An exposed tryptophan sits on a helix of the pyocin activator protein PrtN from Pseudomonadota, beside loops that mix hydrophobic and charged side chains. This surface is the target of a helical minibinder of 68 residues. All structures and effects on binding described here are computed, not measured.

Target sequence: MALNINDFLWANYGPIMDSKAICKILHYPTVTALKMARSRGSLPFSPVTIEHRRGVFAMTNEIVEVLERIERERKLTTVSQKRRTEDTLA

Starting binder: DDEEGLSPAQRRERRLLRQMARWIYRNGKTENARIAADYLRQQLRRNRVLSRRERRYAERAVRRALAQ

The predicted pose of the binder on its target:
């Protein structure tokens, strides 16, 4: 029933994701934005090079880890905000 | 041959995986499949051991195409 993100990404993309897939999953507005983030060193993953192919690639397992990290940080931020609000009222 | 630091079984597996990746490239229906095939071939050329999940992906991709 619930397909975890690891199985979903592997089923759709296999072991590696190209620039279009990365933009779709990590919500970069354009491939150019993704390439600019690479040149600034601000990508949340280590880009992979494939011989004779241009563009940014990523190992699918690393994209899974990025998504899991984002979800963990979102949950921790929510808990911290709830505790701060409770402390203020108390 | 057998002195490349790999067992004969490991060498056979690598050859099989290279054949599977070539087959996926030729018969893949999507650009994602061709990209995956190129990646797998690159890893094998660099003498890297494919992960269990990568080997499973290659096997499933070949089986899917044969079922058609």
């Amino acid at each position: 029933m619930a397909l975890n993100i690891n199985d979903f990404l592997w089923a759709n993309y296999g072991p590696i994701m190209d620039s279009k897939a990365i933009c779709k999953i990590l919500h970069y507005p354009t491939v150019t934005a993704l390439k600019m983030a690479r040149s600034r060193g601000s990508l949340p993953f280590s880009p992979v090079t494939i011989e004779h192919r241009r563009g940014v690639f990523a190992m699918t397992n690393e994209i899974v880890e990025v998504l899991e990290r984002i979800e963990r940080e979102r949950k921790l931020t929510t808990v911290s905000q709830k505790r701060r609000t409770e402390d203020t009222l108390a | 041959d057998d002195e490349e630091g790999l067992s004969p079984a490991q060498r056979r597996e690598r050859r099989l995986l290279r054949q599977m990746a070539r087959w996926i490239y030729r018969n893949g229906k999507t650009e994602n499949a061709r990209i995956a095939a190129d990646y797998l071939r690159q890893q094998l050329r660099r003498n890297r051991v494919l992960s269990r999940r990568e080997r499973r992906y290659a096997e499933r991709a070949v089986r899917r195409a044969l079922a058609q």

Each step mutates the parent sequence, meaning the best design so far, and is compared with it.

## Step 1: Two charges on helix 2

What happens when the binder's Asp38 goes to Tyr and Arg45 to Glu?

Prediction: The pair is predicted to diminish binding sharply. In the parent, Asp38 forms a salt bridge with target Arg53, and Arg45 forms another with target Glu51. The variant cannot be placed reliably. Tyrosine removes one charge and glutamate puts like charges together, so either could be responsible.

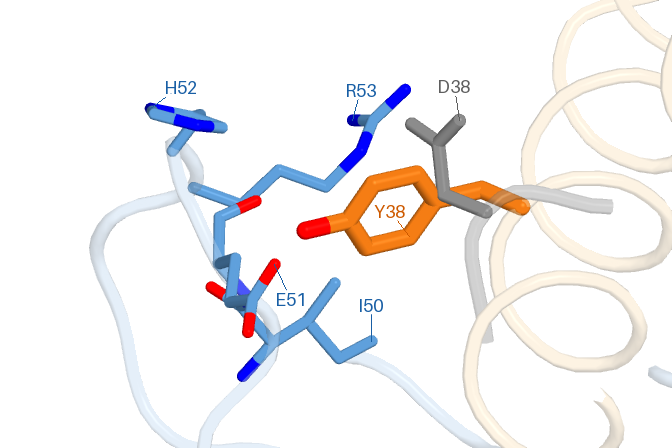
Asp38 to Tyr, overlaid on the parent pose near target Glu51 and Arg53, with the old side chain gray, the new one orange and target residues blue. Here and below, any dashes link polar atoms that lie close in one sampled model; some don't hold up in repeat predictions, and the text doesn't count them.

## Step 2: An amide at 35

How does the binder fare with Ile35 to Gln, on helix 2?

Prediction: It scores far below the parent. Ile35 rests against target Asp18, Arg53 and Phe57, whereas the glutamine variant has no dependable placement. Despite its charged neighbors, this spot probably wants a nonpolar group against the phenyl ring and the arginine's carbon stem.

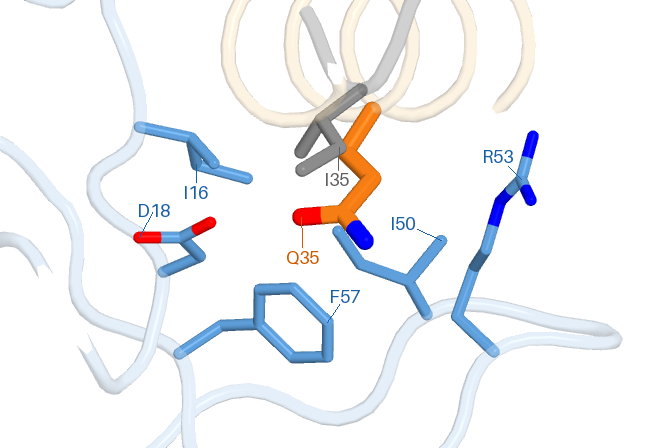
Ile35 to Gln, with target Ile16, Asp18, Arg53 and Phe57.

## Step 3: Neighboring turns of helix 2

What follows from Ile35 to Met together with Tyr39 to His?

Prediction: These mutations are predicted to destabilize the complex greatly. The parent's Ile35 meets the patch around target Phe57, and Tyr39 lies against target Pro15 and Ile16. The new arrangement is uncertain. Methionine is more flexible and histidine smaller and more polar, and either might loosen the fit.

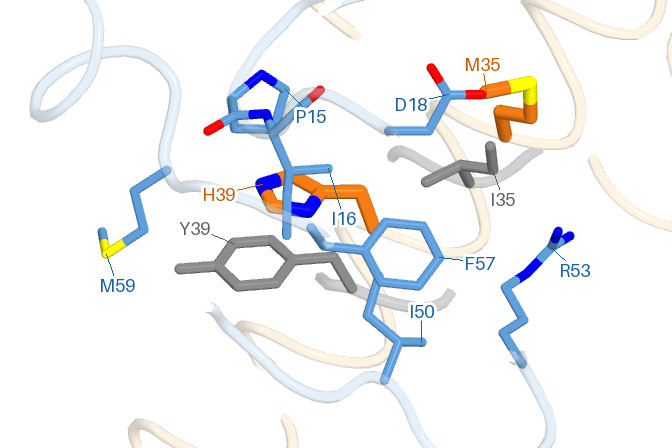
Ile35 to Met and Tyr39 to His, overlaid on the parent pose near target Pro15, Ile16 and Phe57.

## Step 4: A basic residue on helix 3

What is the effect of the binder's Arg53 to Lys?

Prediction: The variant is far inferior by the score. This arginine hydrogen-bonds to target Asn6, pairs with Asp7 and leans on Trp10. With lysine, the model finds no convincing docking. The charge is kept, so the flat guanidinium group, with its multiple hydrogen-bond donors, seems to matter in this pose.

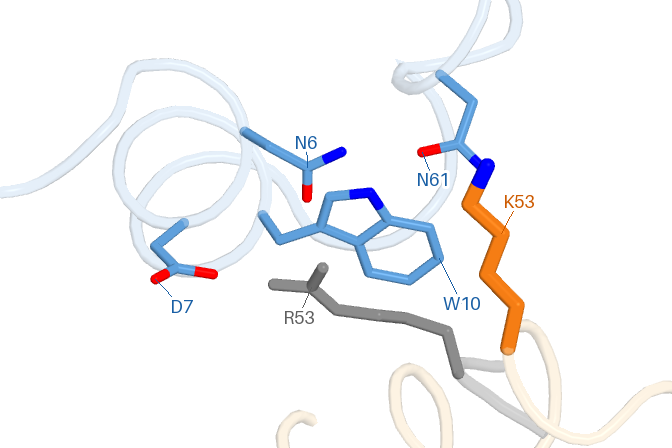
Binder Arg53 to Lys, overlaid on the parent pose near target Asn6, Asp7 and Trp10.

## Step 5: A thioether at 38

What does Asp38 to Met do on its own?

Prediction: It is predicted to impair binding severely. Methionine cannot replace the salt bridge to target Arg53, and the binder's position becomes unclear. This suggests that losing the aspartate could have sufficed for the result in step 1.

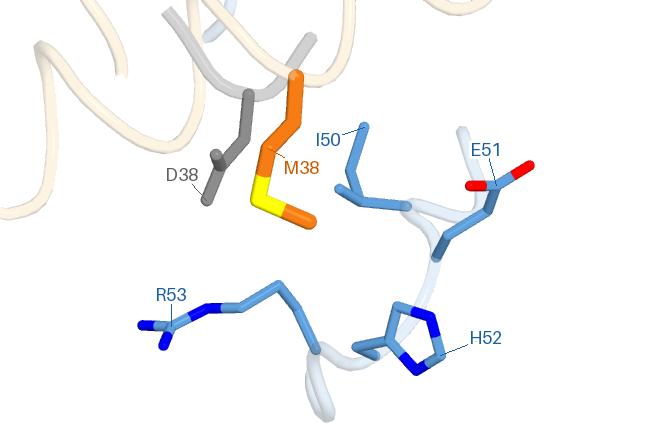
Asp38 to Met, with target Ile50, Glu51, His52 and Arg53.

## Step 6: Another acid at 38

And what about Asp38 to Glu?

Prediction: This scores below the parent, though less drastically than methionine. The pose is again unreliable, so the salt bridge to target Arg53 cannot be confirmed. Negative charge appears to help, but the extra methylene may misplace the carboxylate.

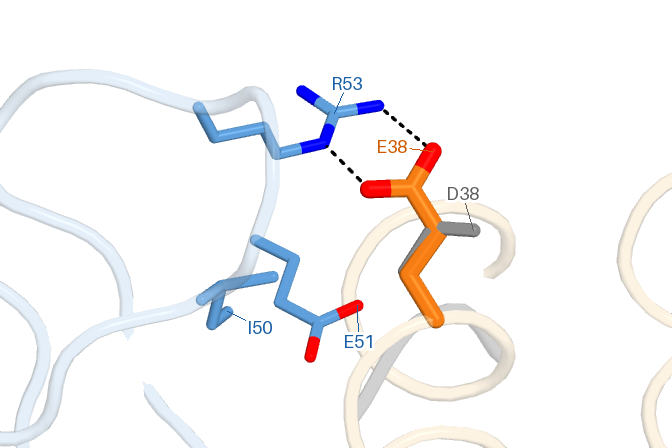
Asp38 to Glu, with target Ile50, Glu51 and Arg53.

## Step 7: Late in helix 2

How does the binder respond to Arg46 to Ala?

Prediction: The score is essentially unchanged. Arg46 only grazes target Glu51, and alanine makes no lasting contact. The salt bridge comes from neighboring Arg45, which probably explains why this arginine is dispensable. The starting design remains the parent.

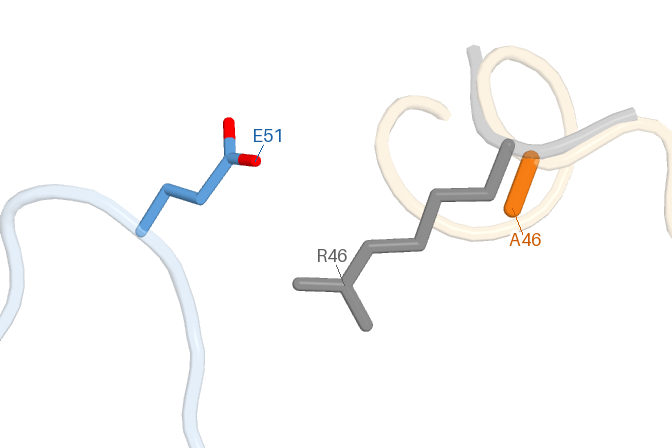
Arg46 to Ala, with target Glu51.

## Step 8: Early in helix 2

What comes of Asn32 to Gln with Ile35 to Leu?

Prediction: The combination is predicted to boost binding. Asn32 hydrogen-bonds to the backbone of target Asn12, while the longer glutamine lies against Tyr13 instead. Leucine keeps the isoleucine's contacts with target Asp18, Arg53 and Phe57 and adds Ile16. The binder's Tyr39 and Gln42 also gain contact with target Ile50. Fuller hydrophobic packing is a plausible cause, although the credit cannot be divided. Both mutations enter the parent sequence.

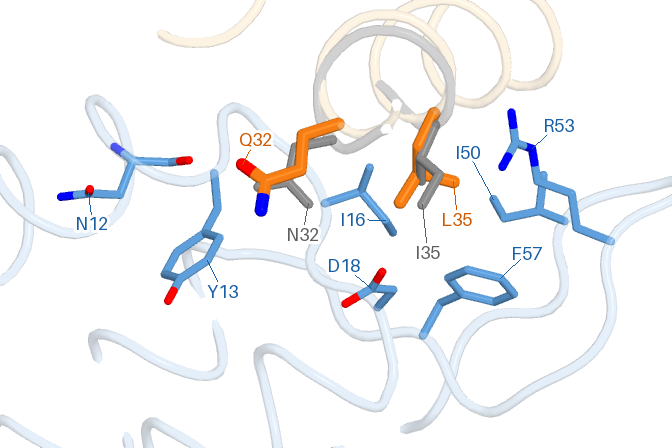
Asn32 to Gln and Ile35 to Leu, with target Asn12, Tyr13, Ile16 and Phe57.

## Step 9: An acid on helix 3

What results from the binder's Glu54 to Leu?

Prediction: This variant scores far above the parent. Glu54 lies against target Trp10, yet leucine has no persistent contact with the target. Instead the binder shifts. On helix 1, Met20 reaches target Pro15, and Trp23 settles against target Trp10 and hydrogen-bonds to its backbone. Meanwhile Leu35 leaves target Asp18, and Tyr39 and Leu40 leave Pro15.

The benefit seems indirect, coming through the new helix 1 contacts, but the contacts do not reveal why leucine prompts the shift. Leu54 is carried forward with Gln32 and Leu35.

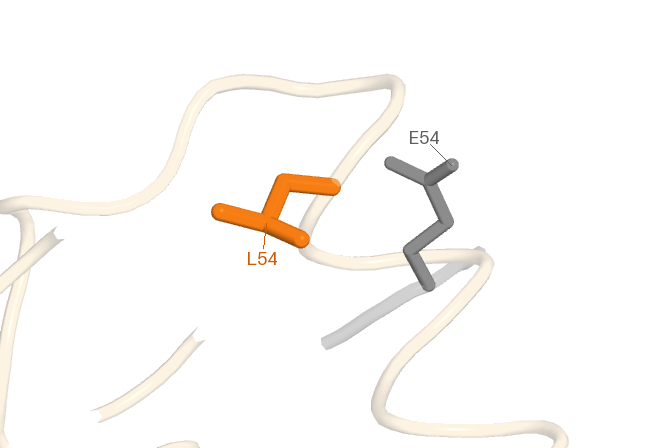
Glu54 to Leu, with the old binder overlaid on the new pose and no target residue near enough to draw.

## Step 10: Positions 32 and 35

How do Gln32 to Glu and Leu35 to Phe compare with the parent?

Prediction: Together they are predicted to impair binding greatly. In the parent, Gln32 touches target Tyr13, and Leu35 now nestles among Ile16, Ile50, Arg53 and Phe57. The variant docks differently, with neither new residue holding a contact. The ring may be too bulky, or the new charge unwelcome.

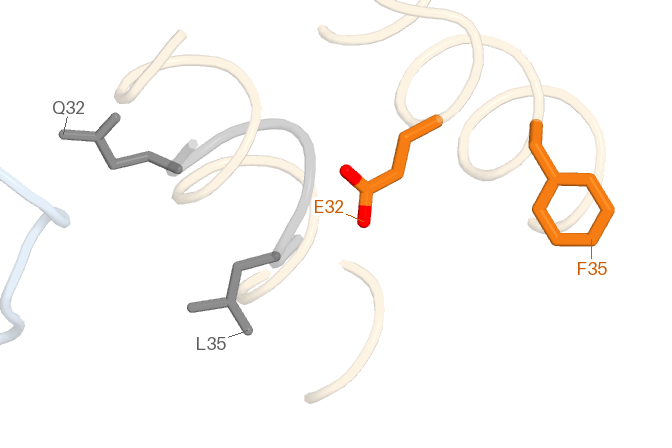
Gln32 to Glu and Leu35 to Phe, with the old binder overlaid on the new pose and no target residue near enough to draw.

## Step 11: Positions 34 and 39

What is the outcome of Arg34 to Asp plus Tyr39 to Ile?

Prediction: The design is far inferior by the score. Both residues at 34 merely brush target Arg53. Tyr39 spans target Ile16, Val48, Ile50 and Met59, and isoleucine keeps these except Met59. Shorter reach may cost packing, though the charge reversal at 34 could also contribute.

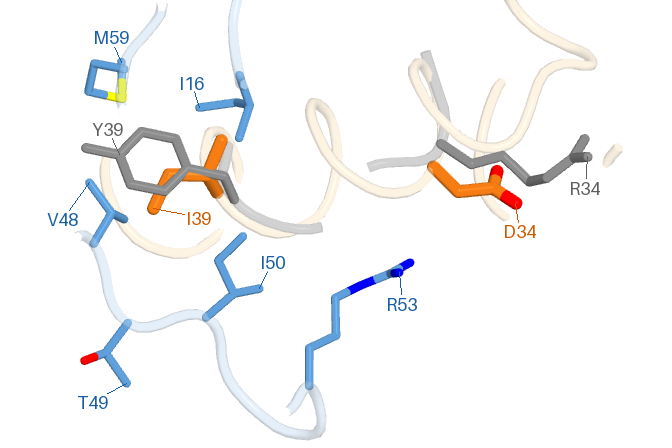
Arg34 to Asp and Tyr39 to Ile, with target Ile16, Val48, Ile50, Arg53 and Met59.

## Step 12: Positions 36 and 42

Where do Ala36 to Lys and Gln42 to Phe leave the design?

Prediction: A large destabilization of the complex is predicted. Ala36 sits against target Pro15, and Gln42 hydrogen-bonds to the backbone of target Thr49 and Glu51. No trustworthy pose emerges for the variant. Lysine may crowd the proline, and phenylalanine cannot make those hydrogen bonds, but their effects are not separable.

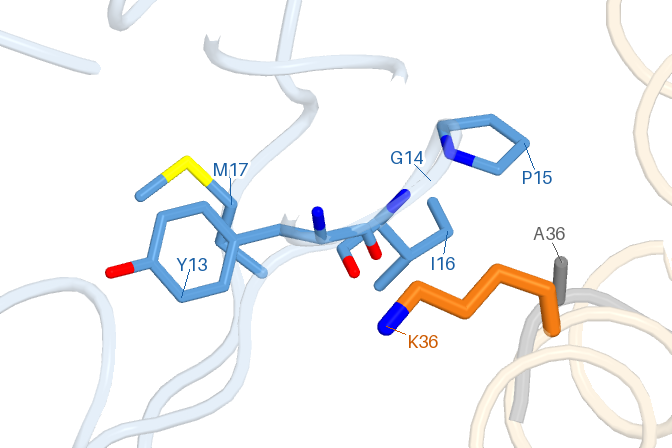
Ala36 to Lys, overlaid on the parent pose near target Gly14, Pro15 and Ile16.

## Step 13: A ring on helix 1

What happens with the binder's Trp23 to Met?

Prediction: It is predicted to diminish binding substantially. Methionine still touches target Trp10 and Pro15, but loses Gly14 and the hydrogen bond to the Trp10 backbone. Binder Met20 also leaves Pro15. New salt bridges, from binder Arg12 to target Glu62 and binder Arg15 to target Glu65, do not compensate. The indole's broad face and NH donor both appear valuable.

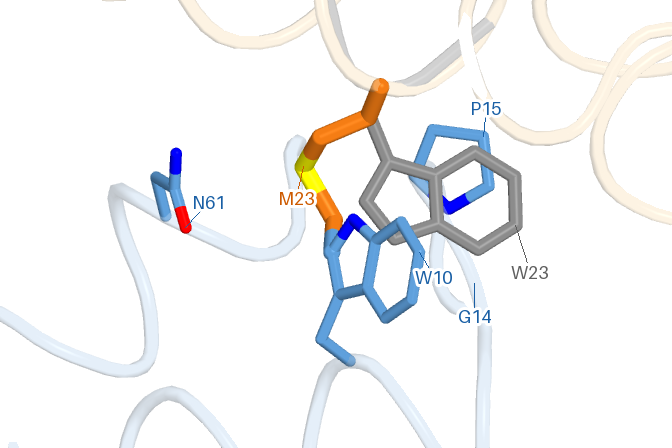
Trp23 to Met, with the old binder overlaid on the new pose near target Trp10, Gly14 and Pro15.

## Step 14: Positions 35 and 39

How does Leu35 to Phe fare alongside Tyr39 to Leu?

Prediction: The pair scores far below the parent. Leu35 and Tyr39 jointly cover target Ile16 and Ile50, and moving the ring from 39 to 35 leaves the docking unresolved. Both replacements are hydrophobic, so shape probably matters. Phe35 also appears in step 10, but is never tested alone.

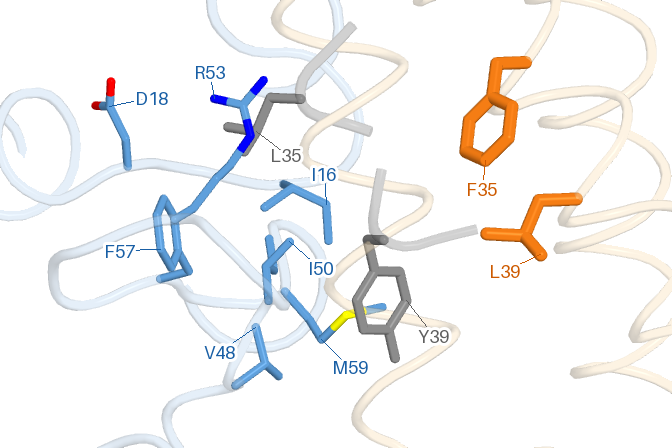
Leu35 to Phe and Tyr39 to Leu, overlaid on the parent pose near target Ile16, Ile50, Phe57 and Met59.

## Step 15: Positions 39 and 46

What do Tyr39 to Phe and Arg46 to Met bring?

Prediction: The variant scores about level with the parent. Phenylalanine preserves the contacts with target Ile16, Val48, Ile50 and Met59, suggesting that the hydroxyl adds little. Position 46 stays clear of the target with either residue. Neither mutation is kept.

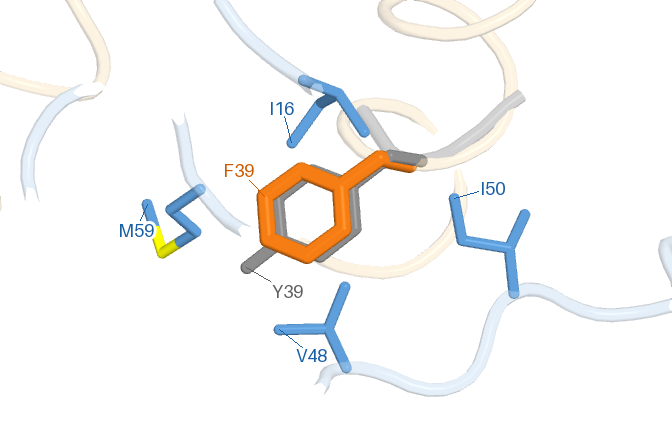
Tyr39 to Phe, with target Ile16, Val48, Ile50 and Met59.

## Step 16: An isomer and an amine

What is the effect of Leu35 to Ile with Tyr39 to Lys?

Prediction: The result is inferior by the score. Isoleucine retains target Ile16, Arg53 and Phe57 but loses Ile50. Lysine reaches target Ile16, Val48 and Ile50, probably through its carbon chain, but misses Met59. Thinner packing at either position, or a charge on this nonpolar patch, could explain the decline.

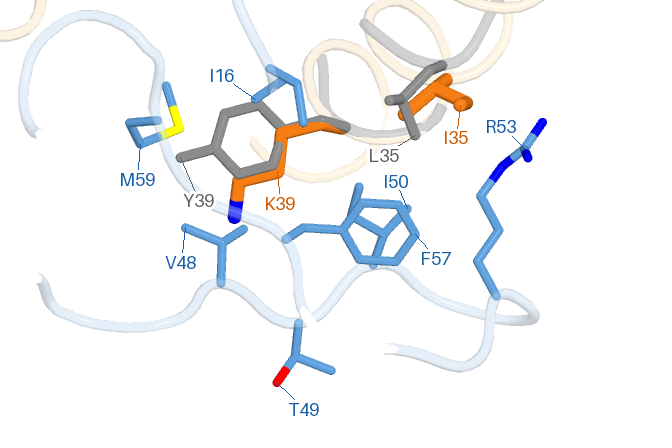
Leu35 to Ile and Tyr39 to Lys, with target Ile16, Ile50, Phe57 and Met59.

## What the target wants

The best design comes from step 9 and carries Asn32 to Gln, Ile35 to Leu and Glu54 to Leu. It scores far above the start, and its interface is modelled with confidence.

Final binder: DDEEGLSPAQRRERRLLRQMARWIYRNGKTEQARLAADYLRQQLRRNRVLSRRLRRYAERAVRRALAQ

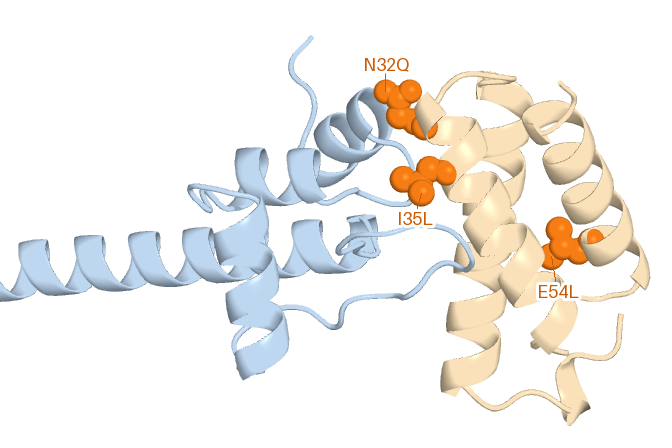
The final complex, with the target pale blue, the binder pale orange and the mutated side chains as orange spheres.

The predictions favor an interface built from binder helices 1 and 2, with Leu54 on helix 3 helping indirectly. On helix 1, they favor tryptophan at 23 against target Trp10, Gly14 and Pro15. Binder Leu16, Gln19 and Met20 extend that surface, though they are never varied.

On helix 2, they favor leucine at 35 beside target Phe57, and tyrosine or phenylalanine at 39 reaching Met59. Gln32 against target Tyr13 and the small Ala36 against Pro15 complete the packing. Polar anchors come from Asp38 at target Arg53, Gln42 at the loop backbone and Arg45 at target Glu51. Of these helix 2 preferences, only aspartate at 38 is tested directly by single mutations, and position 46 appears tolerant.

The predictions disfavor replacing Trp23 with methionine, lengthening or neutralizing Asp38, and placing glutamine at 35. With less certainty, since the evidence comes from paired mutations, they also argue against a bulky ring at 35 and against giving up the six-carbon ring at 39.